Substitutions in a minibinder against a DUF952 domain-containing protein

The target is a DUF952 domain-containing protein, modelled with this sequence: MIYSIISQSVWEQVSKESVYAPDSLETDGFIHCSTKEQIPWVAAQYYAGRTDLLLLGIDEKALKPELVYEDLYELNELFPHIYGELNLDAVKKVIPFPPNEEGVLVFPE

The starting minibinder has this sequence: SEENLTPKQREVLEGLRVIYEDVLAEVRENGEIAAELERRWEEVVEEAGRYPSAEELLKAFLRMMNEALGASEAEVLLRNNSLFYAIHEFIRQ

Structure prediction before any mutation:
């Protein structure tokens, strides 16, 4: 299972459609995803202080576009990237992602 | 040196120069970081013709960025640069 971080307001809009095409498809060529273990680091870097987030749990086997695990930054870590529009029938979980009691975004149990 | 570059390596190096200049502008007020970045960029350019491929040249640039800025800061700056992703796509061709 791989994960994408999305705002509640964006999900409310896009969940009515069959596909999700974030701006990163145009600007970067792919959708940024994370493993469960990568989510805390990604959240700290890009989403600190946010209280309006969801985690989309994506079944890799249900993806229609190409999925590539790659290290574009020489971080010595492979990140999952979706090269195309996310078919929403691959999204199997939608999980609230609020900060914990200390204001930190950790993967929910 | 630049004299041994393939056409593909030359194109990549020119794209990396644009990214380097953008990053230098972002860190210019920190004189120590800016000087370190300039020194390491000069090394990447000088060694550019010694890398076996455009991909290895890009990796050398990324290591330079990580060493000069720290990996987390370098990643943040690169993630917001669409030319960086265009270079990756060009190399894959």
């Amino acid at each position: 299972m791989i994960y994408s971080i999305i705002s509640q307001s964006v999900w409310e809009q896009v969940s009515k459609e069959s596909v999700y095409a974030p701006d990163s498809l145009e600007t970067d060529g792919f959708i940024h995803c994370s493993t469960k273990e990568q989510i805390p680091w990604v959240a700290a870097q890009y989403y600190a202080g946010r209280t309006d987030l969801l985690l989309l749990g994506i079944d890799e086997k249900a993806l229609k576009p190409e999925l590539v695990y790659e290290d574009l930054y020489e971080l010595n870590e492979l990140f999952p990237h979706i090269y195309g529009e996310l078919n929403l029938d691959a999204v199997k979980k939608v999980i609230p992602f609020p900060p914990n009691e200390e204001g930190v975004l950790v993967f929910p149990e | 040196s630049e004299e041994n570059l393939t056409p593909k390596q030359r194109e990549v190096l020119e794209g990396l120069r644009v990214i380097y200049e953008d990053v230098l502008a972002e860190v210019r007020e920190n004189g120590e970081i800016a000087a370190e970045l300039e020194r390491r960029w000069e090394e990447v350019v000088e060694e550019a013709g010694r890398y076996p491929s455009a991909e290895e040249l890009l990796k050398a640039f990324l290591r330079m960025m990580n060493e000069a800025l720290g990996a987390s800061e370098a990643e943040v700056l690169l993630r917001n640069n669409s030319l960086f992703y265009a270079i990756h796509e060009f190399i894959r061709q």

Every structure and binding effect described here is predicted by computation rather than measured.

Should the Y85F variant of the binder bind the target worse than the starting design, which is the running best?

Prediction: Yes, worse. In helix 5, the binder's Y85 lies against target D28, F30, L72 and Y73 and hydrogen-bonds to Y73. Phenylalanine keeps the ring but lacks the hydroxyl, which suggests that the hydrogen bond matters. The variant has no reliable modelled position on the target, so its own contacts are unknown.

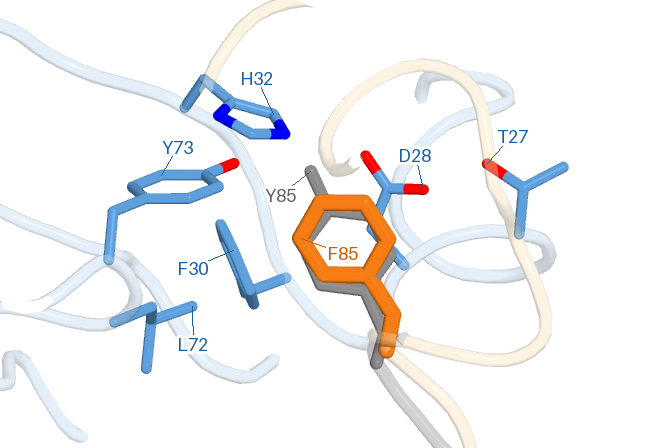
Y85F near target D28, F30, L72 and Y73, with the old side chain gray, the new one orange and target residues blue. In every panel, a dashed line is a polar contact in that particular model; the text goes by what most predictions agree on, which may be fewer bonds.

True or false: L62R would boost the binder's affinity for the target.

Prediction: False; affinity goes down. The binder's L62, in helix 3, rests against target Y73 and E74. The variant cannot be placed with confidence, but a long, charged arginine may fit this spot less well than leucine, even with an acidic residue nearby.

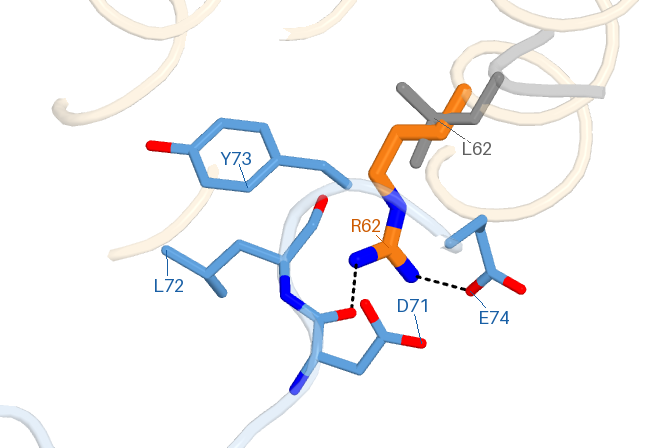
L62R beside target L72, Y73 and E74.

What is the impact of N66L on binding strength?

Prediction: Binding strength decreases sharply. From helix 3, the binder's N66 hydrogen-bonds to the backbone of target Y73 and E74. A leucine side chain cannot make such bonds, which probably accounts for the loss, although the variant's binding geometry is uncertain.

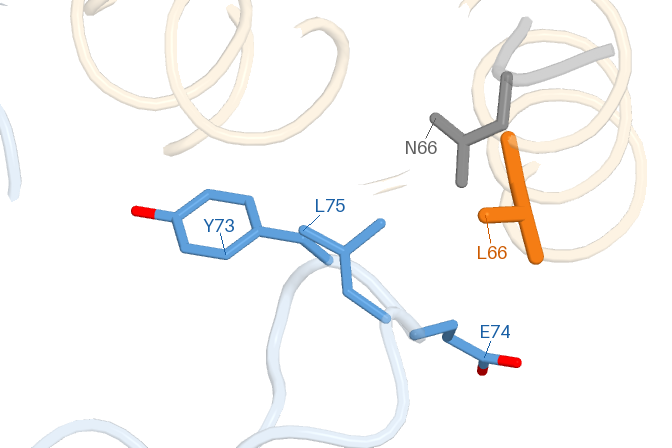
N66L beside target Y73, E74 and L75.

Should the Y85A variant bind worse than the running best?

Prediction: Yes, far worse. Alanine removes both the hydroxyl that bonds to target Y73 and the ring that meets D28, F30 and L72. No dependable complex emerges, but a larger loss than with phenylalanine suggests that the ring has value of its own.

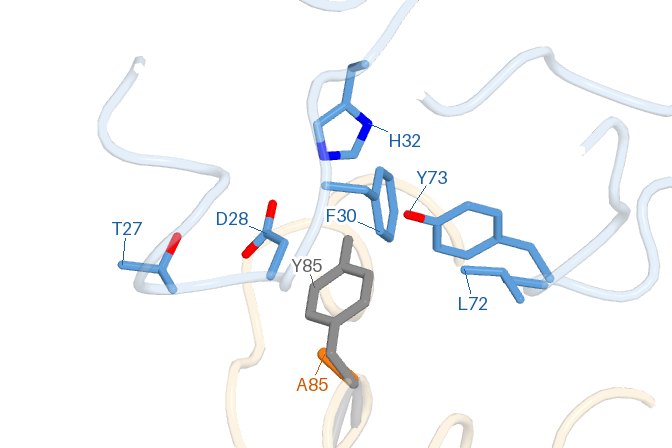
Y85A overlaid on the earlier design's pose, near target D28, F30, L72 and Y73.

True or false: E75D would raise affinity.

Prediction: False; affinity falls steeply. The binder's E75, in helix 4, touches target W41, Y46, Y73 and L75 and hydrogen-bonds to Y46. Aspartate keeps the charge while offering less hydrocarbon to this largely aromatic patch. That may be the problem, though its contacts are unresolved.

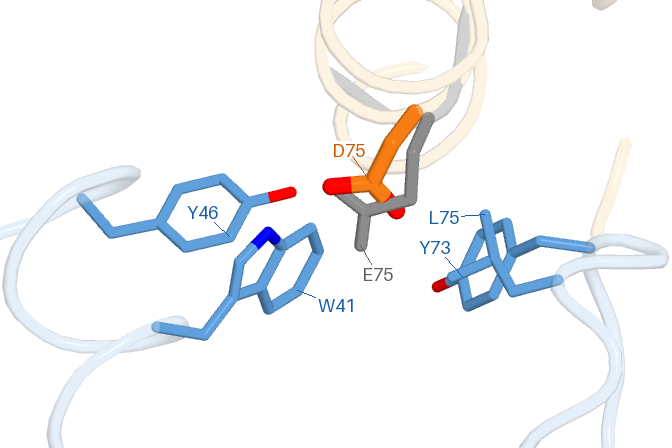
E75D overlaid on the earlier design's pose, among target W41, Y46, Y73 and L75.

How does L78P affect binding strength?

Prediction: Binding strength decreases. The binder's L78 leans on target Y73 from helix 4. Proline has less reach and lacks the backbone hydrogen that a helix needs, so it may distort this segment. There is no trustworthy model of the complex to confirm this.

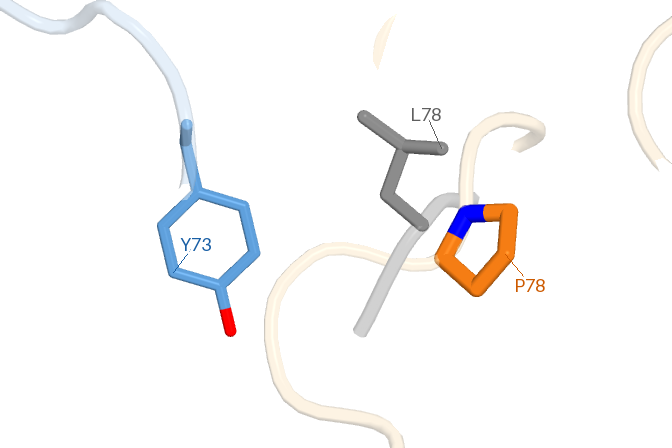
L78P overlaid on the earlier design's pose, beside target Y73.

Would the Y85R variant be a weaker binder than the running best?

Prediction: Yes, much weaker. A flexible, charged side chain replaces the ring that sits against target F30, L72 and Y73. Where it settles is unclear, but any attraction to target D28 apparently fails to make up for the tyrosine.

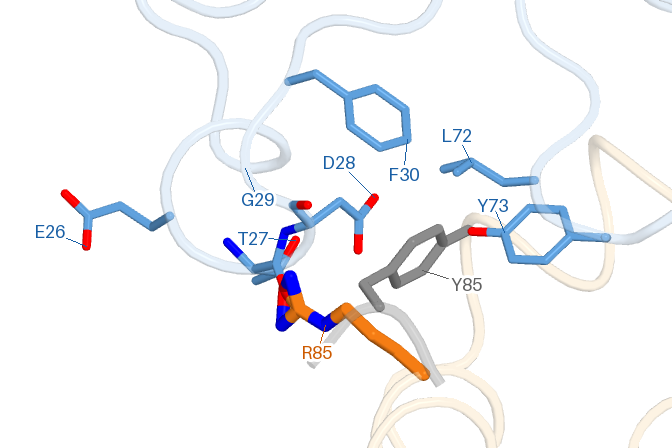
Y85R near target D28, F30, L72 and Y73.

True or false: H88Y would improve affinity.

Prediction: False; affinity drops. In helix 5, the binder's H88 touches target L72 and hydrogen-bonds to its backbone. Tyrosine's polar group lies farther out and may miss that bond, although the variant's placement is uncertain.

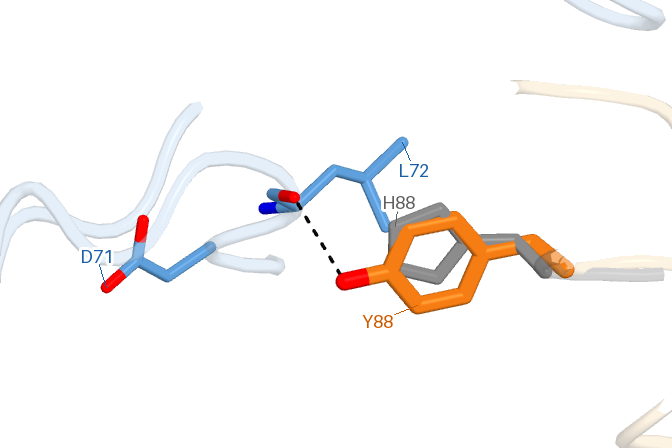
H88Y beside target D71 and L72.

What does R92N do to binding strength?

Prediction: Binding strength decreases greatly. The binder's R92, in helix 5, forms a salt bridge with target E70 and a hydrogen bond with Y83. The new contacts cannot be read reliably, but asparagine is uncharged and probably too short to reach these partners.

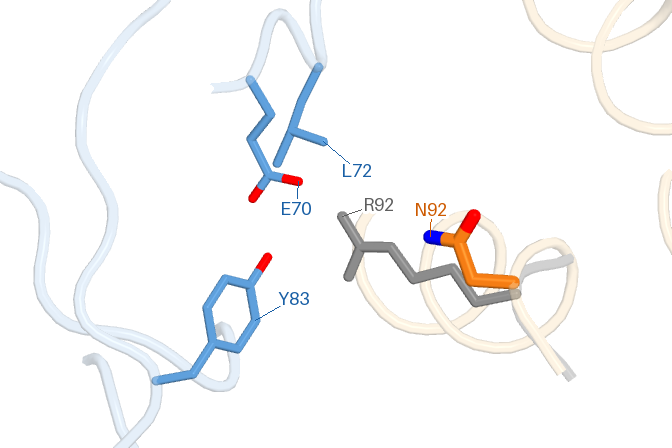
R92N overlaid on the earlier design's pose, near target E70, L72 and Y83.

Should the R92V variant bind worse than the running best?

Prediction: Yes, far worse. Valine's side chain can form neither the salt bridge to target E70 nor the hydrogen bond to Y83. This complex is also poorly defined, but both replacements point to a need for arginine's reach and charge.

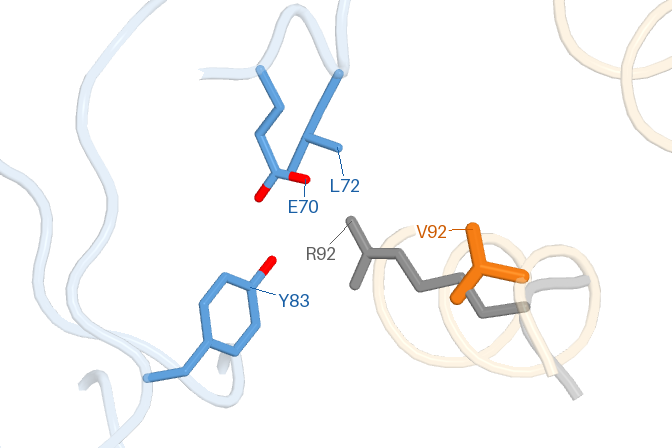
R92V overlaid on the earlier design's pose, near target E70, L72 and Y83.

True or false: H88L would boost affinity.

Prediction: False; affinity goes down sharply. Leucine could offer nonpolar contact to target L72, but it cannot replace histidine's hydrogen bond to the backbone. That bond is the likely loss, though the variant has no convincing bound arrangement.

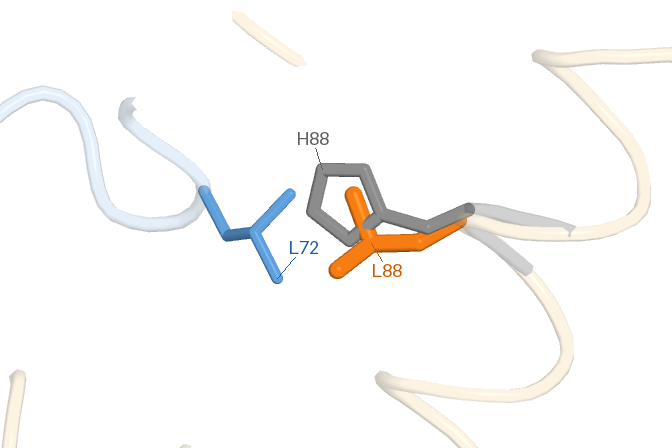
H88L overlaid on the earlier design's pose, beside target L72.

What is the impact of E75A on binding strength?

Prediction: Binding strength increases greatly. The binder's A75 gives up glutamate's packing against target W41 and Y46, but still touches Y73 and L75 and has a backbone hydrogen bond with Y46. Nearby, the binder's S72 gains a hydrogen bond to target W41. Given the aspartate result, a plausible reading is that this patch disfavors a negative charge, which is costly to shield from water. E75A is carried forward in the running best.

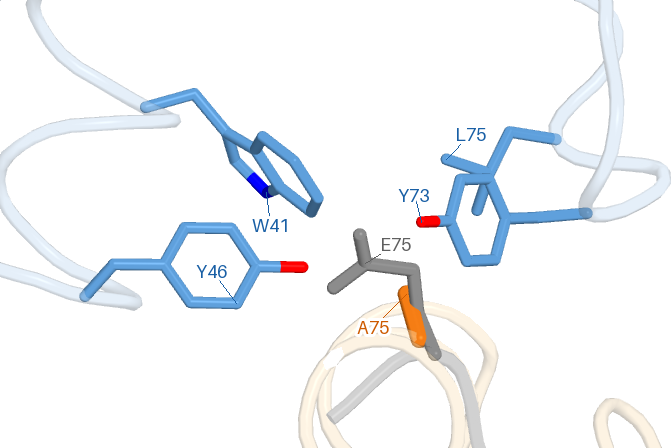
E75A among target W41, Y46, Y73 and L75.

Should adding K59N make the running best bind worse?

Prediction: Yes, far worse. The binder's K59, in helix 3, lies against target E74. Lysine's length and positive charge probably suit this acidic neighbor, and asparagine has neither. The variant's own contacts remain undetermined.

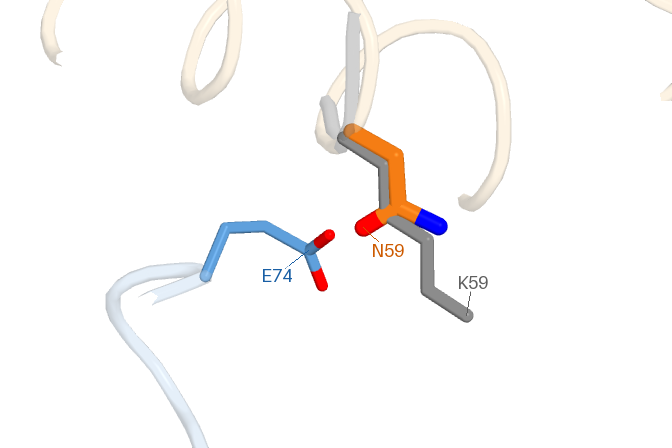
K59N overlaid on the earlier design's pose, beside target E74.

True or false: H88R would raise affinity.

Prediction: False; affinity falls a long way. Arginine still touches target L72 but loses the hydrogen bond to its backbone, and the binder's Y85 also loses contact with L72. Together with the tyrosine and leucine variants, this suggests that histidine holds a hydrogen-bonding group at a particularly suitable distance.

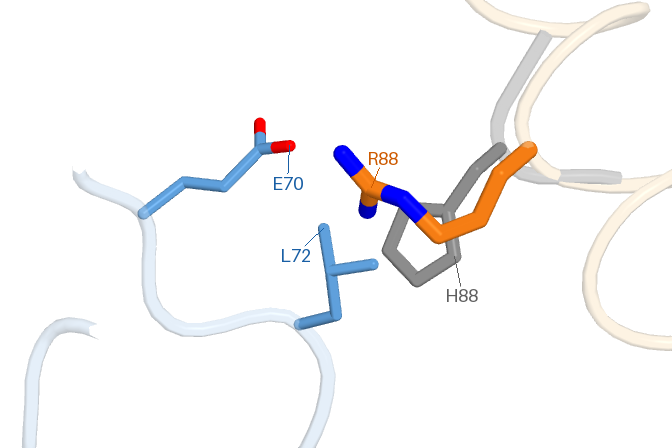
H88R near target E70 and L72.

How does Y85A affect binding strength now that the binder carries E75A?

Prediction: Binding strength again decreases greatly. In the running best, Y85 meets target D28, F30 and L72 and hydrogen-bonds to Y73, while the alanine variant cannot be reliably positioned. The gain in helix 4 does not appear to make the tyrosine dispensable.

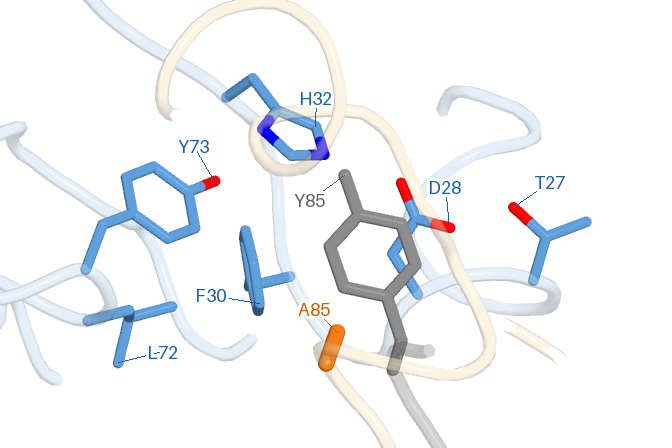
Y85A near target D28, F30, L72 and Y73.

Should the S72G variant bind worse than the running best?

Prediction: No, it should bind far better. The binder's S72, in helix 4, hydrogen-bonds to target W41, whereas glycine only grazes W41 and Q45. Elsewhere, binder R63 gains packing against target E74, binder V76 meets target Q45, and binder N80 gains a backbone hydrogen bond with target D28. Binder A75 and L78 lose contact with target Y73, as does binder F84 with target L72. Removing the side chain may let the helix settle differently, but these mixed changes do not clearly explain so large a gain. S72G joins E75A in the running best.

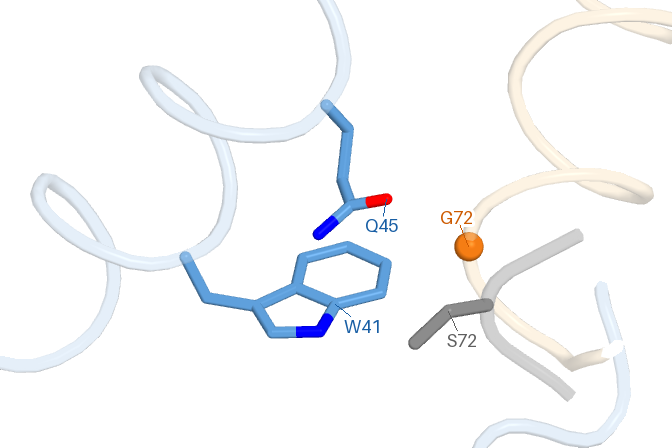
S72G beside target W41 and Q45.

True or false: Y85R would boost affinity in the binder carrying E75A and S72G.

Prediction: False; affinity drops steeply. Arginine hydrogen-bonds to the backbone of target L25 and E26 and touches D28 and G29, abandoning tyrosine's contacts with F30, L72 and Y73. Binder A75 gains contact with target Y73 and L75, and binder L78 with Y73. However, binder V76 and S82 part from target Q45 and T27, respectively, and binder H88 loses its bond to the target's L72 backbone. The new bonds seem a poor exchange for the aromatic fit.

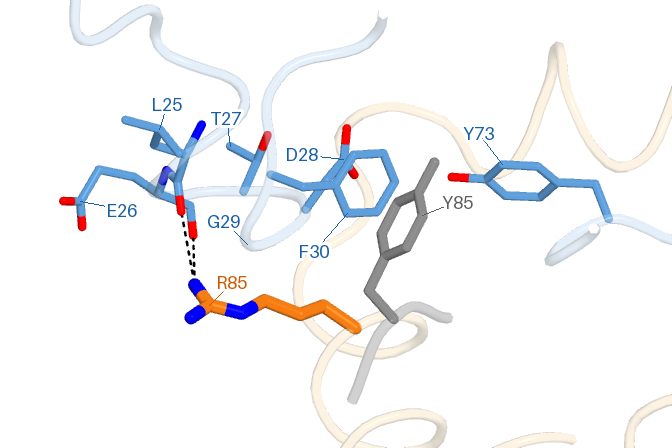
Y85R near target L25, E26, D28, G29 and Y73.

What is the impact of Y85K on binding strength?

Prediction: Binding strength decreases sharply. Lysine also leaves target F30, L72 and Y73, instead bonding to the E26 backbone and lying along T27, D28 and G29. The binder's V76, S82 and H88 lose the same contacts as with arginine, which suggests that tyrosine also helps hold other binder residues in place.

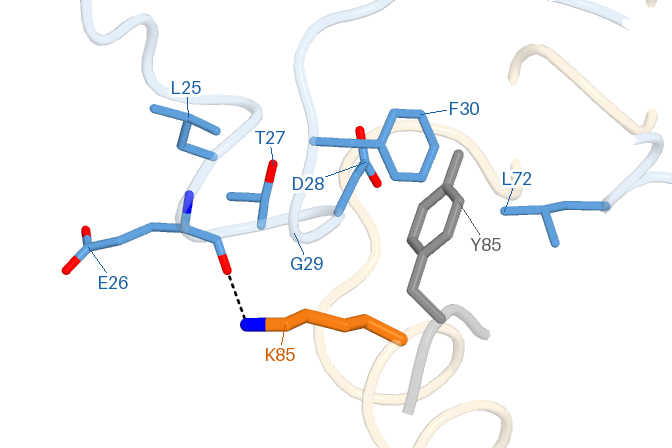
Y85K near target E26, T27, D28 and G29.

Should the A75F variant bind worse than the running best?

Prediction: No, it should bind better. Phenylalanine trades alanine's backbone hydrogen bond with target Y46 for packing against W41, Q45 and Y73. Binder L78 regains target Y73, binder R79 gains a hydrogen bond to target Y47, and binder N80 swaps its backbone bond with target D28 for a hydrogen bond to Y46. An uncharged ring plausibly suits this aromatic patch, implying that glutamate's drawback is charge more than bulk. This variant becomes the running best.

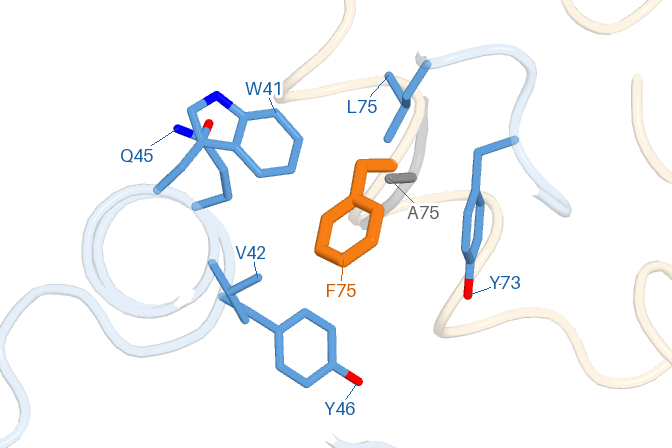
A75F among target W41, Q45, Y46 and Y73.

The best design overall carries S72G and E75F, the latter by way of alanine, and is predicted to bind far better than the start, in a confidently modelled complex. Its sequence is: SEENLTPKQREVLEGLRVIYEDVLAEVRENGEIAAELERRWEEVVEEAGRYPSAEELLKAFLRMMNEALGAGEAFVLLRNNSLFYAIHEFIRQ

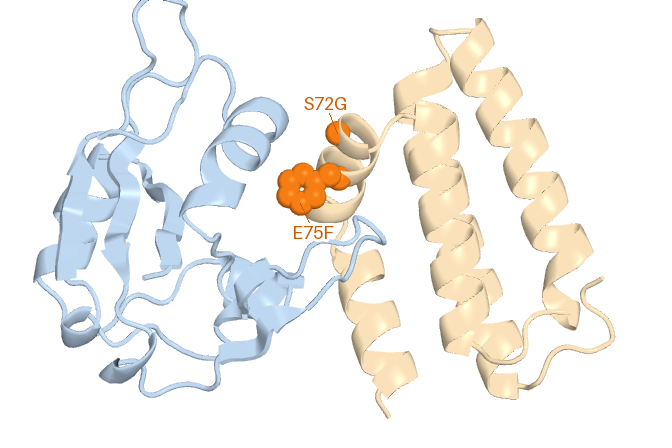
The whole final complex, with the target pale blue, the binder pale orange and side chains that differ from the start as orange spheres.

The predictions favor a binder that grips the target's stretch from E70 to E74 with well-placed polar groups. In binder helix 5, that means tyrosine at 85 for its ring and its bond to target Y73, histidine at 88 for the target's L72 backbone, and arginine at 92 for target E70 and Y83. In helix 3, they favor lysine at 59 and leucine at 62 for packing, and asparagine at 66 for bonds to the backbone of target Y73 and E74.

In helix 4, facing target W41, Q45, Y46 and Y73, the predictions favor glycine at 72, leucine at 78 and an uncharged side chain at 75, where phenylalanine beats alanine when G72 is present. They disfavor an acid at 75, proline at 78, and every tested replacement of binder Y85, H88 or R92, including those that make new hydrogen bonds.